# Fitting a minibinder to a CENP-V/GFA domain

The surface covered by this binder is a patch of β-strands, rich in histidine and bordered by loops and a tail of mostly alanine. It belongs to a CENP-V/GFA domain-containing protein from Gammaproteobacteria. The 90-residue minibinder meets it mainly with its second and third helices.

Target sequence: MSHPLHGSCHCTNLQVHVGLSREPLDYQPRACDCGFCQAHGAAYISDAAGSLAIEWHEEPGRYRHGSRNAEFLFCRQCGVLVAVTYEADGRTFAALNVRALGSDTGFAAEAPASPQQLPPEQRIERWKKLWFADVVLRPATAAAPA

Starting binder: NEEEKEKEEYKEFLKEPFKKFKEKYKKKYKGNLNRIWNQFIHNFWVFLRKLEELAEKSEEAKKELEIYAKMYYYMLRDKSFKELFKEVVR

Here is the predicted structure of the unmutated complex.
Amino acid sequence: MSHPLHGSCHCTNLQVHVGLSREPLDYQPRACDCGFCQAHGAAYISDAAGSLAIEWHEEPGRYRHGSRNAEFLFCRQCGVLVAVTYEADGRTFAALNVRALGSDTGFAAEAPASPQQLPPEQRIERWKKLWFADVVLRPATAAAPA
Amino acid sequence: NEEEKEKEEYKEFLKEPFKKFKEKYKKKYKGNLNRIWNQFIHNFWVFLRKLEELAEKSEEAKKELEIYAKMYYYMLRDKSFKELFKEVVR
């Protein structure tokens, strides 16, 4: 793990820890142009050689649309979307919404992406190749004060 | 108040760790304090995960986990901790 980053939803209920294998400037967030992602202003990064941990004090909200193969994770308290996940064969893959990382990440400028234009099977193959594959989703270590 | 006193105690405790950590990672990140801070937060989180494992078998580790988890929580939510981190380099 070369470059750690951390972040959270707005109310800090969902906490995010990212391990990137490359320099931040090598990552160009993908601003998905589907209606749901646009409504959230979402843009995603991922790294098949990196790691992603999402921890929470209160269970995240979960949402699926379209082919319903992917699941969006958001904070039920403050509404911030933090990730999209895909689970198959006991494996979890994920892409991170950079809005959970704040503005000081050092990423390259984000660019539009239209992954929904691929057939569902090709989207899944894309996720398996591009997304984080070392993913941990769990309740947080010891409770925060109030 | 009690919360303000607690935060000041944690800040006093963190001054030397912050200073030593900044020196250790200064070269790697070419003095970029935000990246060094991100590394500190990551290393602290890794420490908490290890302490969590020990706390399953030790009451003393469980008590330490409660203190350090609260310290970590304040570092994430109260900007004055990152501000202190930046100050101790000068």

However plausible they look, all structures and binding effects here are computed, not measured. Each trial mutates the reference, meaning the best binder so far, and is compared with it.

## Helix 2 and the target's first strand

What does Asn38→Asp do in helix 2, where the asparagine only grazes the target's Pro4, Leu5 and His6? The mutation is predicted to stabilize the complex, and the variant becomes the reference. Asp38 settles against Leu5 and His6, while binder Arg35 reaches target Pro24 and gives up its hydrogen bond to target His3. A closer fit along the strand may account for the gain.

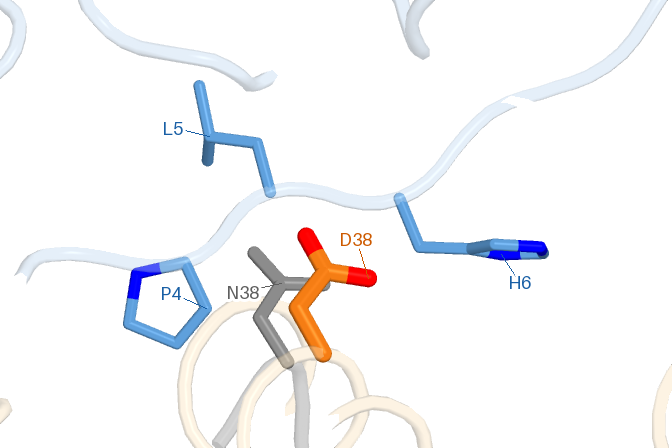
Asn38→Asp beside Pro4, Leu5 and His6, with the old side chain gray, the new one orange and target residues blue. In every panel, a dashed line is a polar contact in that particular model; the text goes by what most predictions agree on, which may be fewer bonds.

## Helix 3, the target's tail and the first strand

Binder Tyr73 rests against the target's His57, Ala144 and Pro145, so what follows when Tyr73→Phe removes its hydroxyl? The variant scores below the reference. Phenylalanine touches the same three residues, so the contacts leave the loss unexplained.

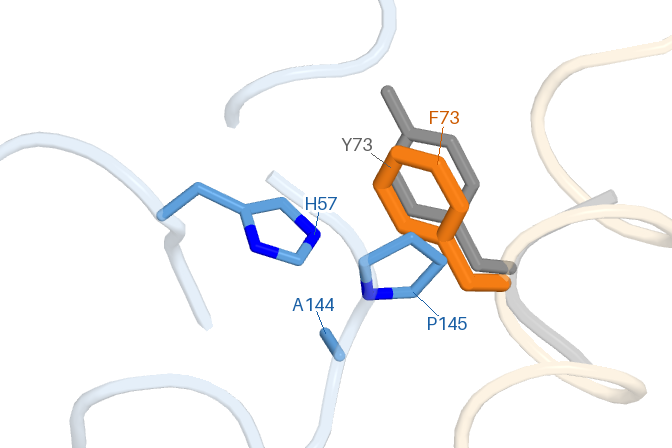
Tyr73→Phe with target His57, Ala144 and Pro145.

How about Tyr73→Ile at that site, together with Leu76→His, which replaces a leucine lying against target His6 and Gln15? This design is expected to be a much weaker binder, and it cannot be placed reliably on the target. Losing the aromatic ring or crowding His6 could be responsible, but the two effects cannot be separated.

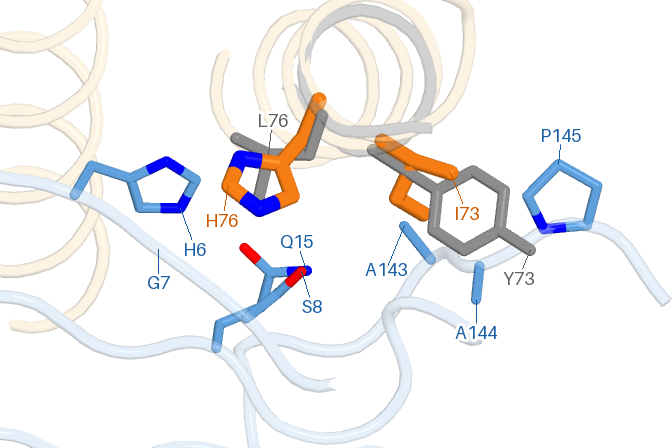
Tyr73→Ile and Leu76→His laid onto the reference's pose, with target residues including His6, Gln15, Ala144 and Pro145.

What happens when His42→Leu, at a contact with target Pro4, is paired with Glu66→Gln, at a glancing contact with target Ala143? The pair is far inferior by the score. Leu42 still meets Pro4 and Gln66 only skims the tail, while binder Glu52 loses its packing against target Thr141. Leucine may lack the shape or polarity this site needs, although either mutation could be at fault.

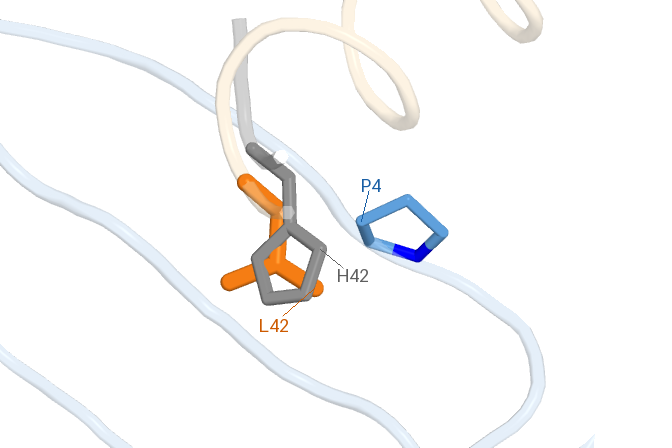
His42→Leu next to target Pro4.

Binder Lys70 just brushes target Ala143, so how does Lys70→Arg fare? It scores about level with the reference and is not kept. Arginine adds a hydrogen bond to the backbone of target Ala144, but a bond to a presumably mobile tail may be worth little.

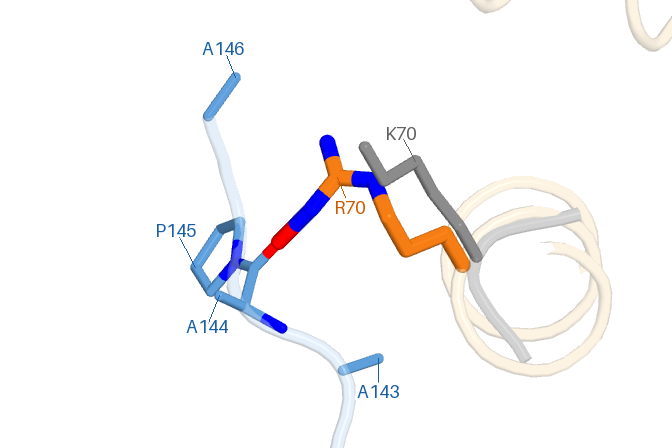
Lys70→Arg beside the target's tail, Ala143 to Ala146.

## The target's N-terminal end

What comes of Lys28→Arg in helix 1, where lysine hydrogen-bonds to the backbone of target Ser2? The score is essentially unchanged, and lysine stays. Arginine preserves the bond and also leans on target Met1, suggesting that either long, positive side chain can do this job.

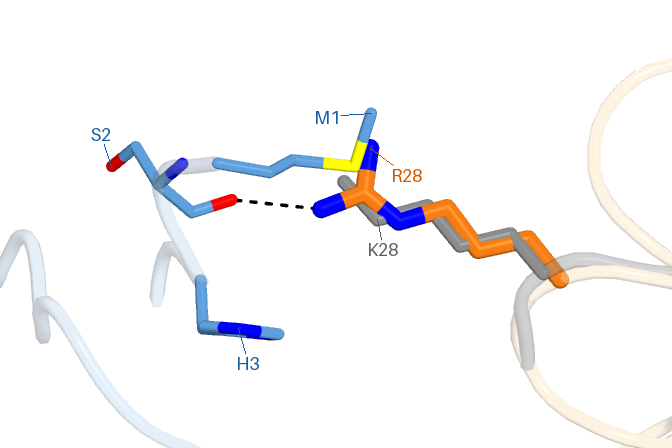
Lys28→Arg with target Met1, Ser2 and His3.

Binder Gln39 sits against target Pro4, so what does an aromatic ring do there, through Gln39→Tyr? It is predicted to destabilize the complex. Tyrosine still touches Pro4, but binder Arg35 loses its salt bridge to target Glu23 and its contact with Pro24, and binder Asp38 slips off target Leu5. The bulkier ring may unseat this stretch of helix.

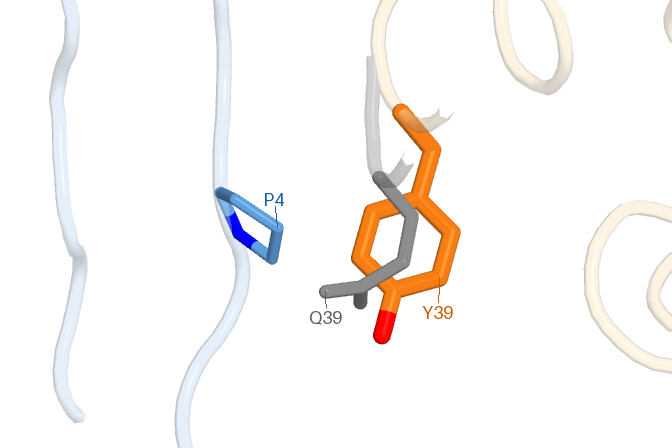
Gln39→Tyr next to target Pro4.

## The strand face and its bordering loops

What if Leu76→Asn puts a small amide where leucine meets target His6 and Gln15? The variant is superior by the score and becomes the reference, carrying Asp38 with it. Asn76 hydrogen-bonds to Gln15, binder Asp38 gains a bond to the backbone of His6, and binder Tyr72 packs against target His17. This polar patch seems to suit a compact hydrogen-bonding partner.

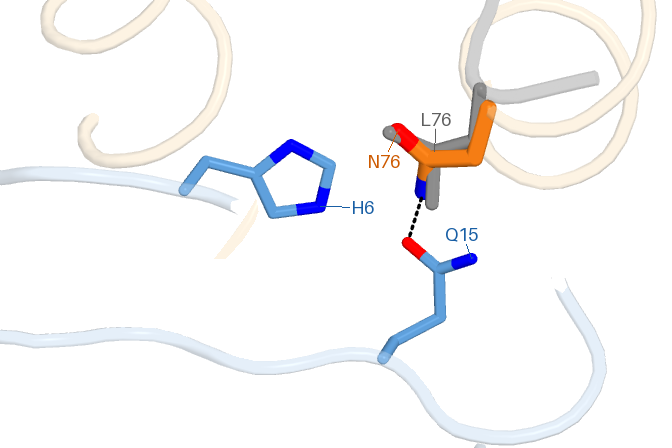
Leu76→Asn with target His6 and Gln15.

Binder Phe21 makes no lasting target contact, whereas Arg35 touches target Leu5 and Pro24 and forms a salt bridge with Glu23. How do Phe21→Ser and Arg35→Lys perform together? They score far below the reference. Lys35 merely grazes target Asp104, and binder Asn34 and Asp38 lose their hydrogen bonds to the target. Positive charge alone apparently cannot reproduce arginine's contacts, though this trial does not isolate that mutation.

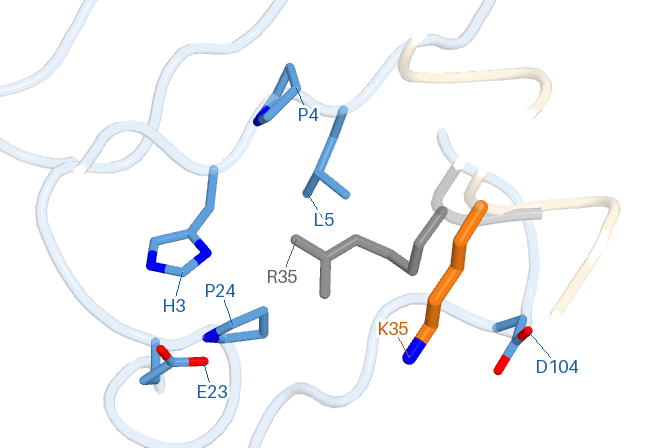
Arg35→Lys among target residues including Leu5, Glu23, Pro24 and Asp104.

What does His42→Phe do on its own, exchanging one ring for another against target Pro4? It is predicted to destabilize the complex greatly, and no dependable binding arrangement emerges. Taken with the earlier leucine variant, this suggests that the site needs histidine's particular size or polarity.

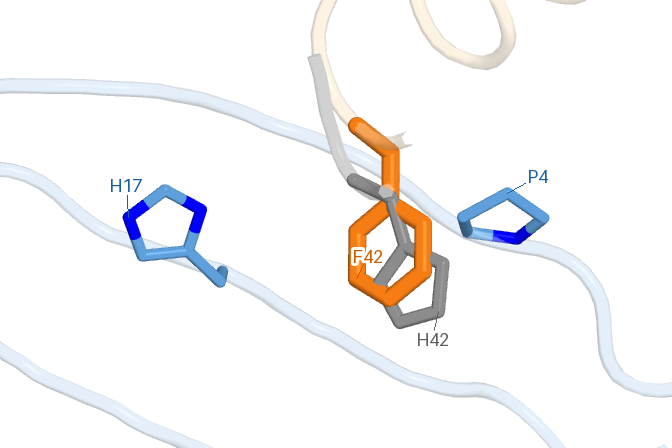
His42→Phe with target Pro4 and His17.

And what of Phe21→Ser, still without a steady target partner, combined with Lys70→Arg, where lysine now lightly touches target Pro145? This design is expected to be a stronger binder, and both mutations join the reference. Arg70 lies against Pro145, while Ser21 finds no lasting contact. Arginine alone made no clear difference in an earlier reference, so the gain could come from serine, the combination or the changed background. Serine's presence here also points to Arg35→Lys as the likelier cause of the earlier pair's loss.

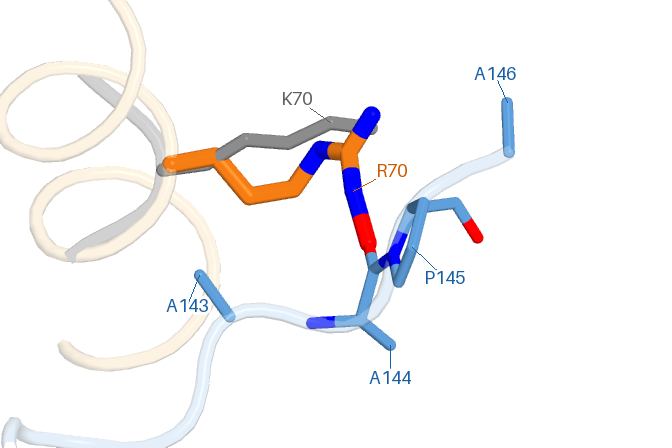
Lys70→Arg with target Ala143, Ala144, Pro145 and Ala146.

## Along helix 2, from target His6 to Glu55

Binder Asp38 contacts target Leu5 and His6 and bonds to the His6 backbone, while binder Arg49 forms a salt bridge with target Glu55 and lies against the like-charged Arg138. What results from Asp38→Leu with Arg49→Asp? The variant scores far below the reference, and its position on the target is uncertain. Aspartate at 49 might relieve repulsion from Arg138, but it would face the negative Glu55, and leucine's side chain cannot hydrogen-bond. Either change could be costly.

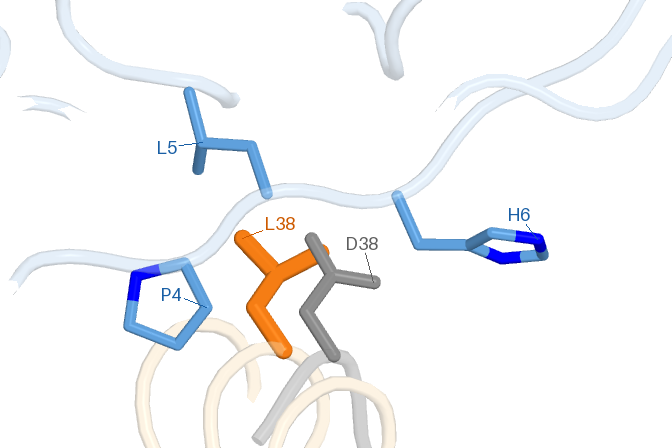
Asp38→Leu laid onto the reference's pose, with target Pro4, Leu5 and His6.

Binder Trp45 spans target His17, Ala53 and Glu55, hydrogen-bonding to the last, and binder Leu65 touches target Thr141. Where do Trp45→Tyr and Leu65→Ser leave the design? It is expected to be a far weaker binder. Tyrosine keeps His17 and the Glu55 bond but loses Ala53, serine loses Thr141, and binder Asn76 and Arg77 each drop a hydrogen bond. Two smaller side chains probably loosen the fit, in unknown shares.

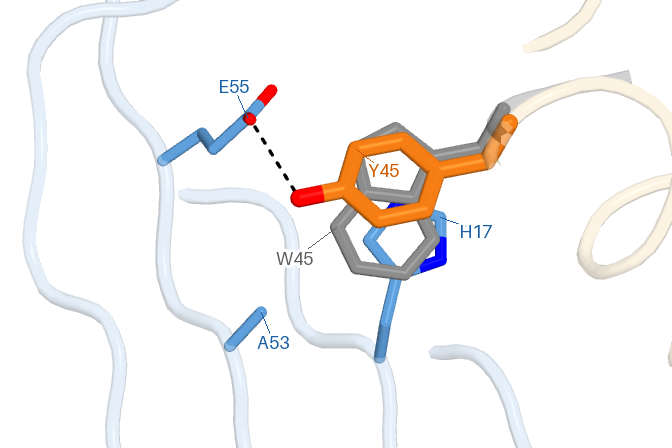
Trp45→Tyr with target His17, Ala53 and Glu55.

How does Asp38→Ile alone behave, replacing the aspartate that holds target Leu5 and His6? It is greatly inferior by the score and yields no trustworthy model of the complex. A branched hydrocarbon cannot accept the backbone hydrogen bond, and it may also fit poorly against the strand.

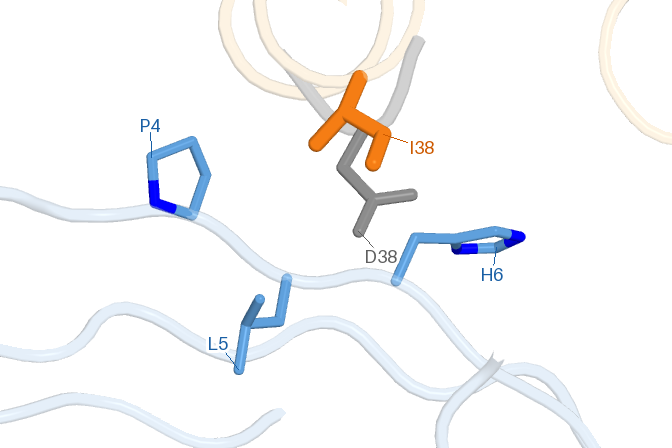
Asp38→Ile with target Pro4, Leu5 and His6.

What about returning to the original amide at that Leu5 and His6 contact, with Asp38→Asn, while Leu48→Met changes a residue with no steady target contact? The pair is predicted to destabilize the complex severely. Asn38 retains only its packing against His6, binder Arg35 leaves target Leu5, and Met48 scarcely reaches target Thr141. The lost backbone bond is a plausible cause, though methionine may contribute.

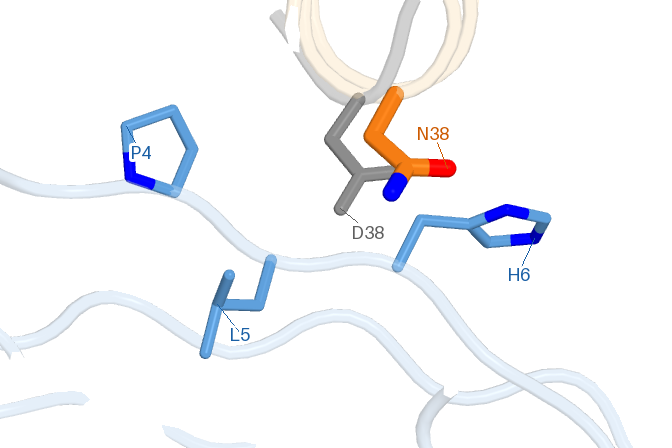
Asp38→Asn beside target Pro4, Leu5 and His6.

How does the same Asp38→Asn fare with Asn76→Met, where asparagine touches target His6 and Gln15 and hydrogen-bonds to the latter? This variant scores below the reference. Asn38 keeps both packing contacts and bonds to His6, though no longer to its backbone. Met76 touches His6 and Gln15 without a hydrogen bond. Both mutations undo features of earlier gains, so both may matter.

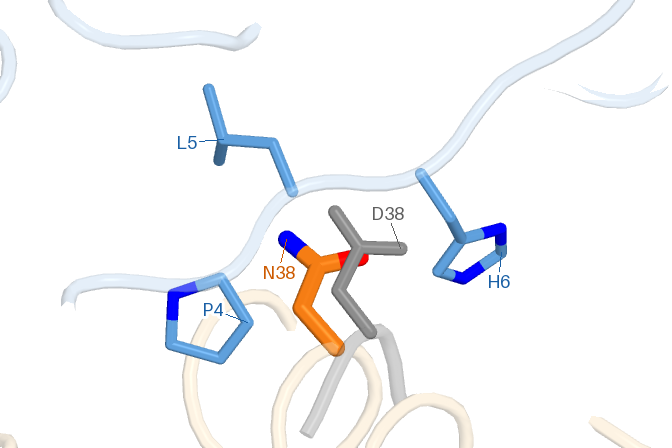
Asp38→Asn with target Pro4, Leu5 and His6.

## The whole interface

The best design carries Phe21→Ser, Asn38→Asp, Lys70→Arg and Leu76→Asn. It scores far above the start, and its interface is predicted with confidence.

Final binder: NEEEKEKEEYKEFLKEPFKKSKEKYKKKYKGNLNRIWDQFIHNFWVFLRKLEELAEKSEEAKKELEIYARMYYYMNRDKSFKELFKEVVR

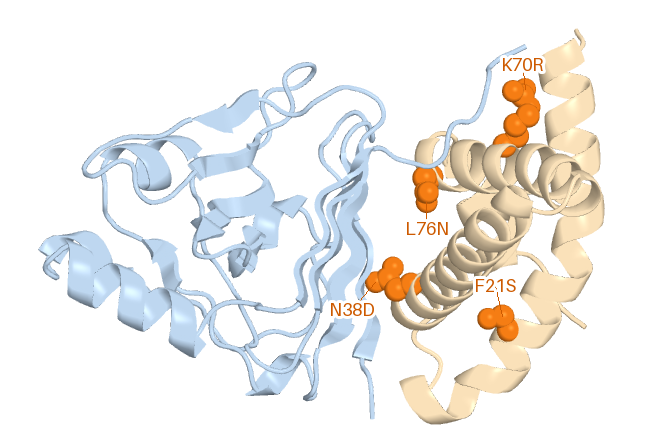
The final complex, with the target pale blue, the binder pale orange and side chains that differ from the start as orange spheres.

The predictions favor compact polar side chains facing the target's strands: aspartate at binder position 38 for the His6 backbone, asparagine at 76 for Gln15, and histidine at 42 against Pro4. They also prefer tyrosine to phenylalanine at 73, and glutamine to tyrosine at 39.

With less certainty, since the evidence comes from paired mutations, they favor keeping binder Arg35 against target Leu5 and Pro24, the broad Trp45 across His17, Ala53 and Glu55, and Arg49 paired with Glu55. Binder Ser21 and Arg70 are supported as a pair, while lysine-to-arginine swaps alone near the target's two ends change little. Above all, the predictions argue against hydrophobic replacements at binder positions 38 and 42.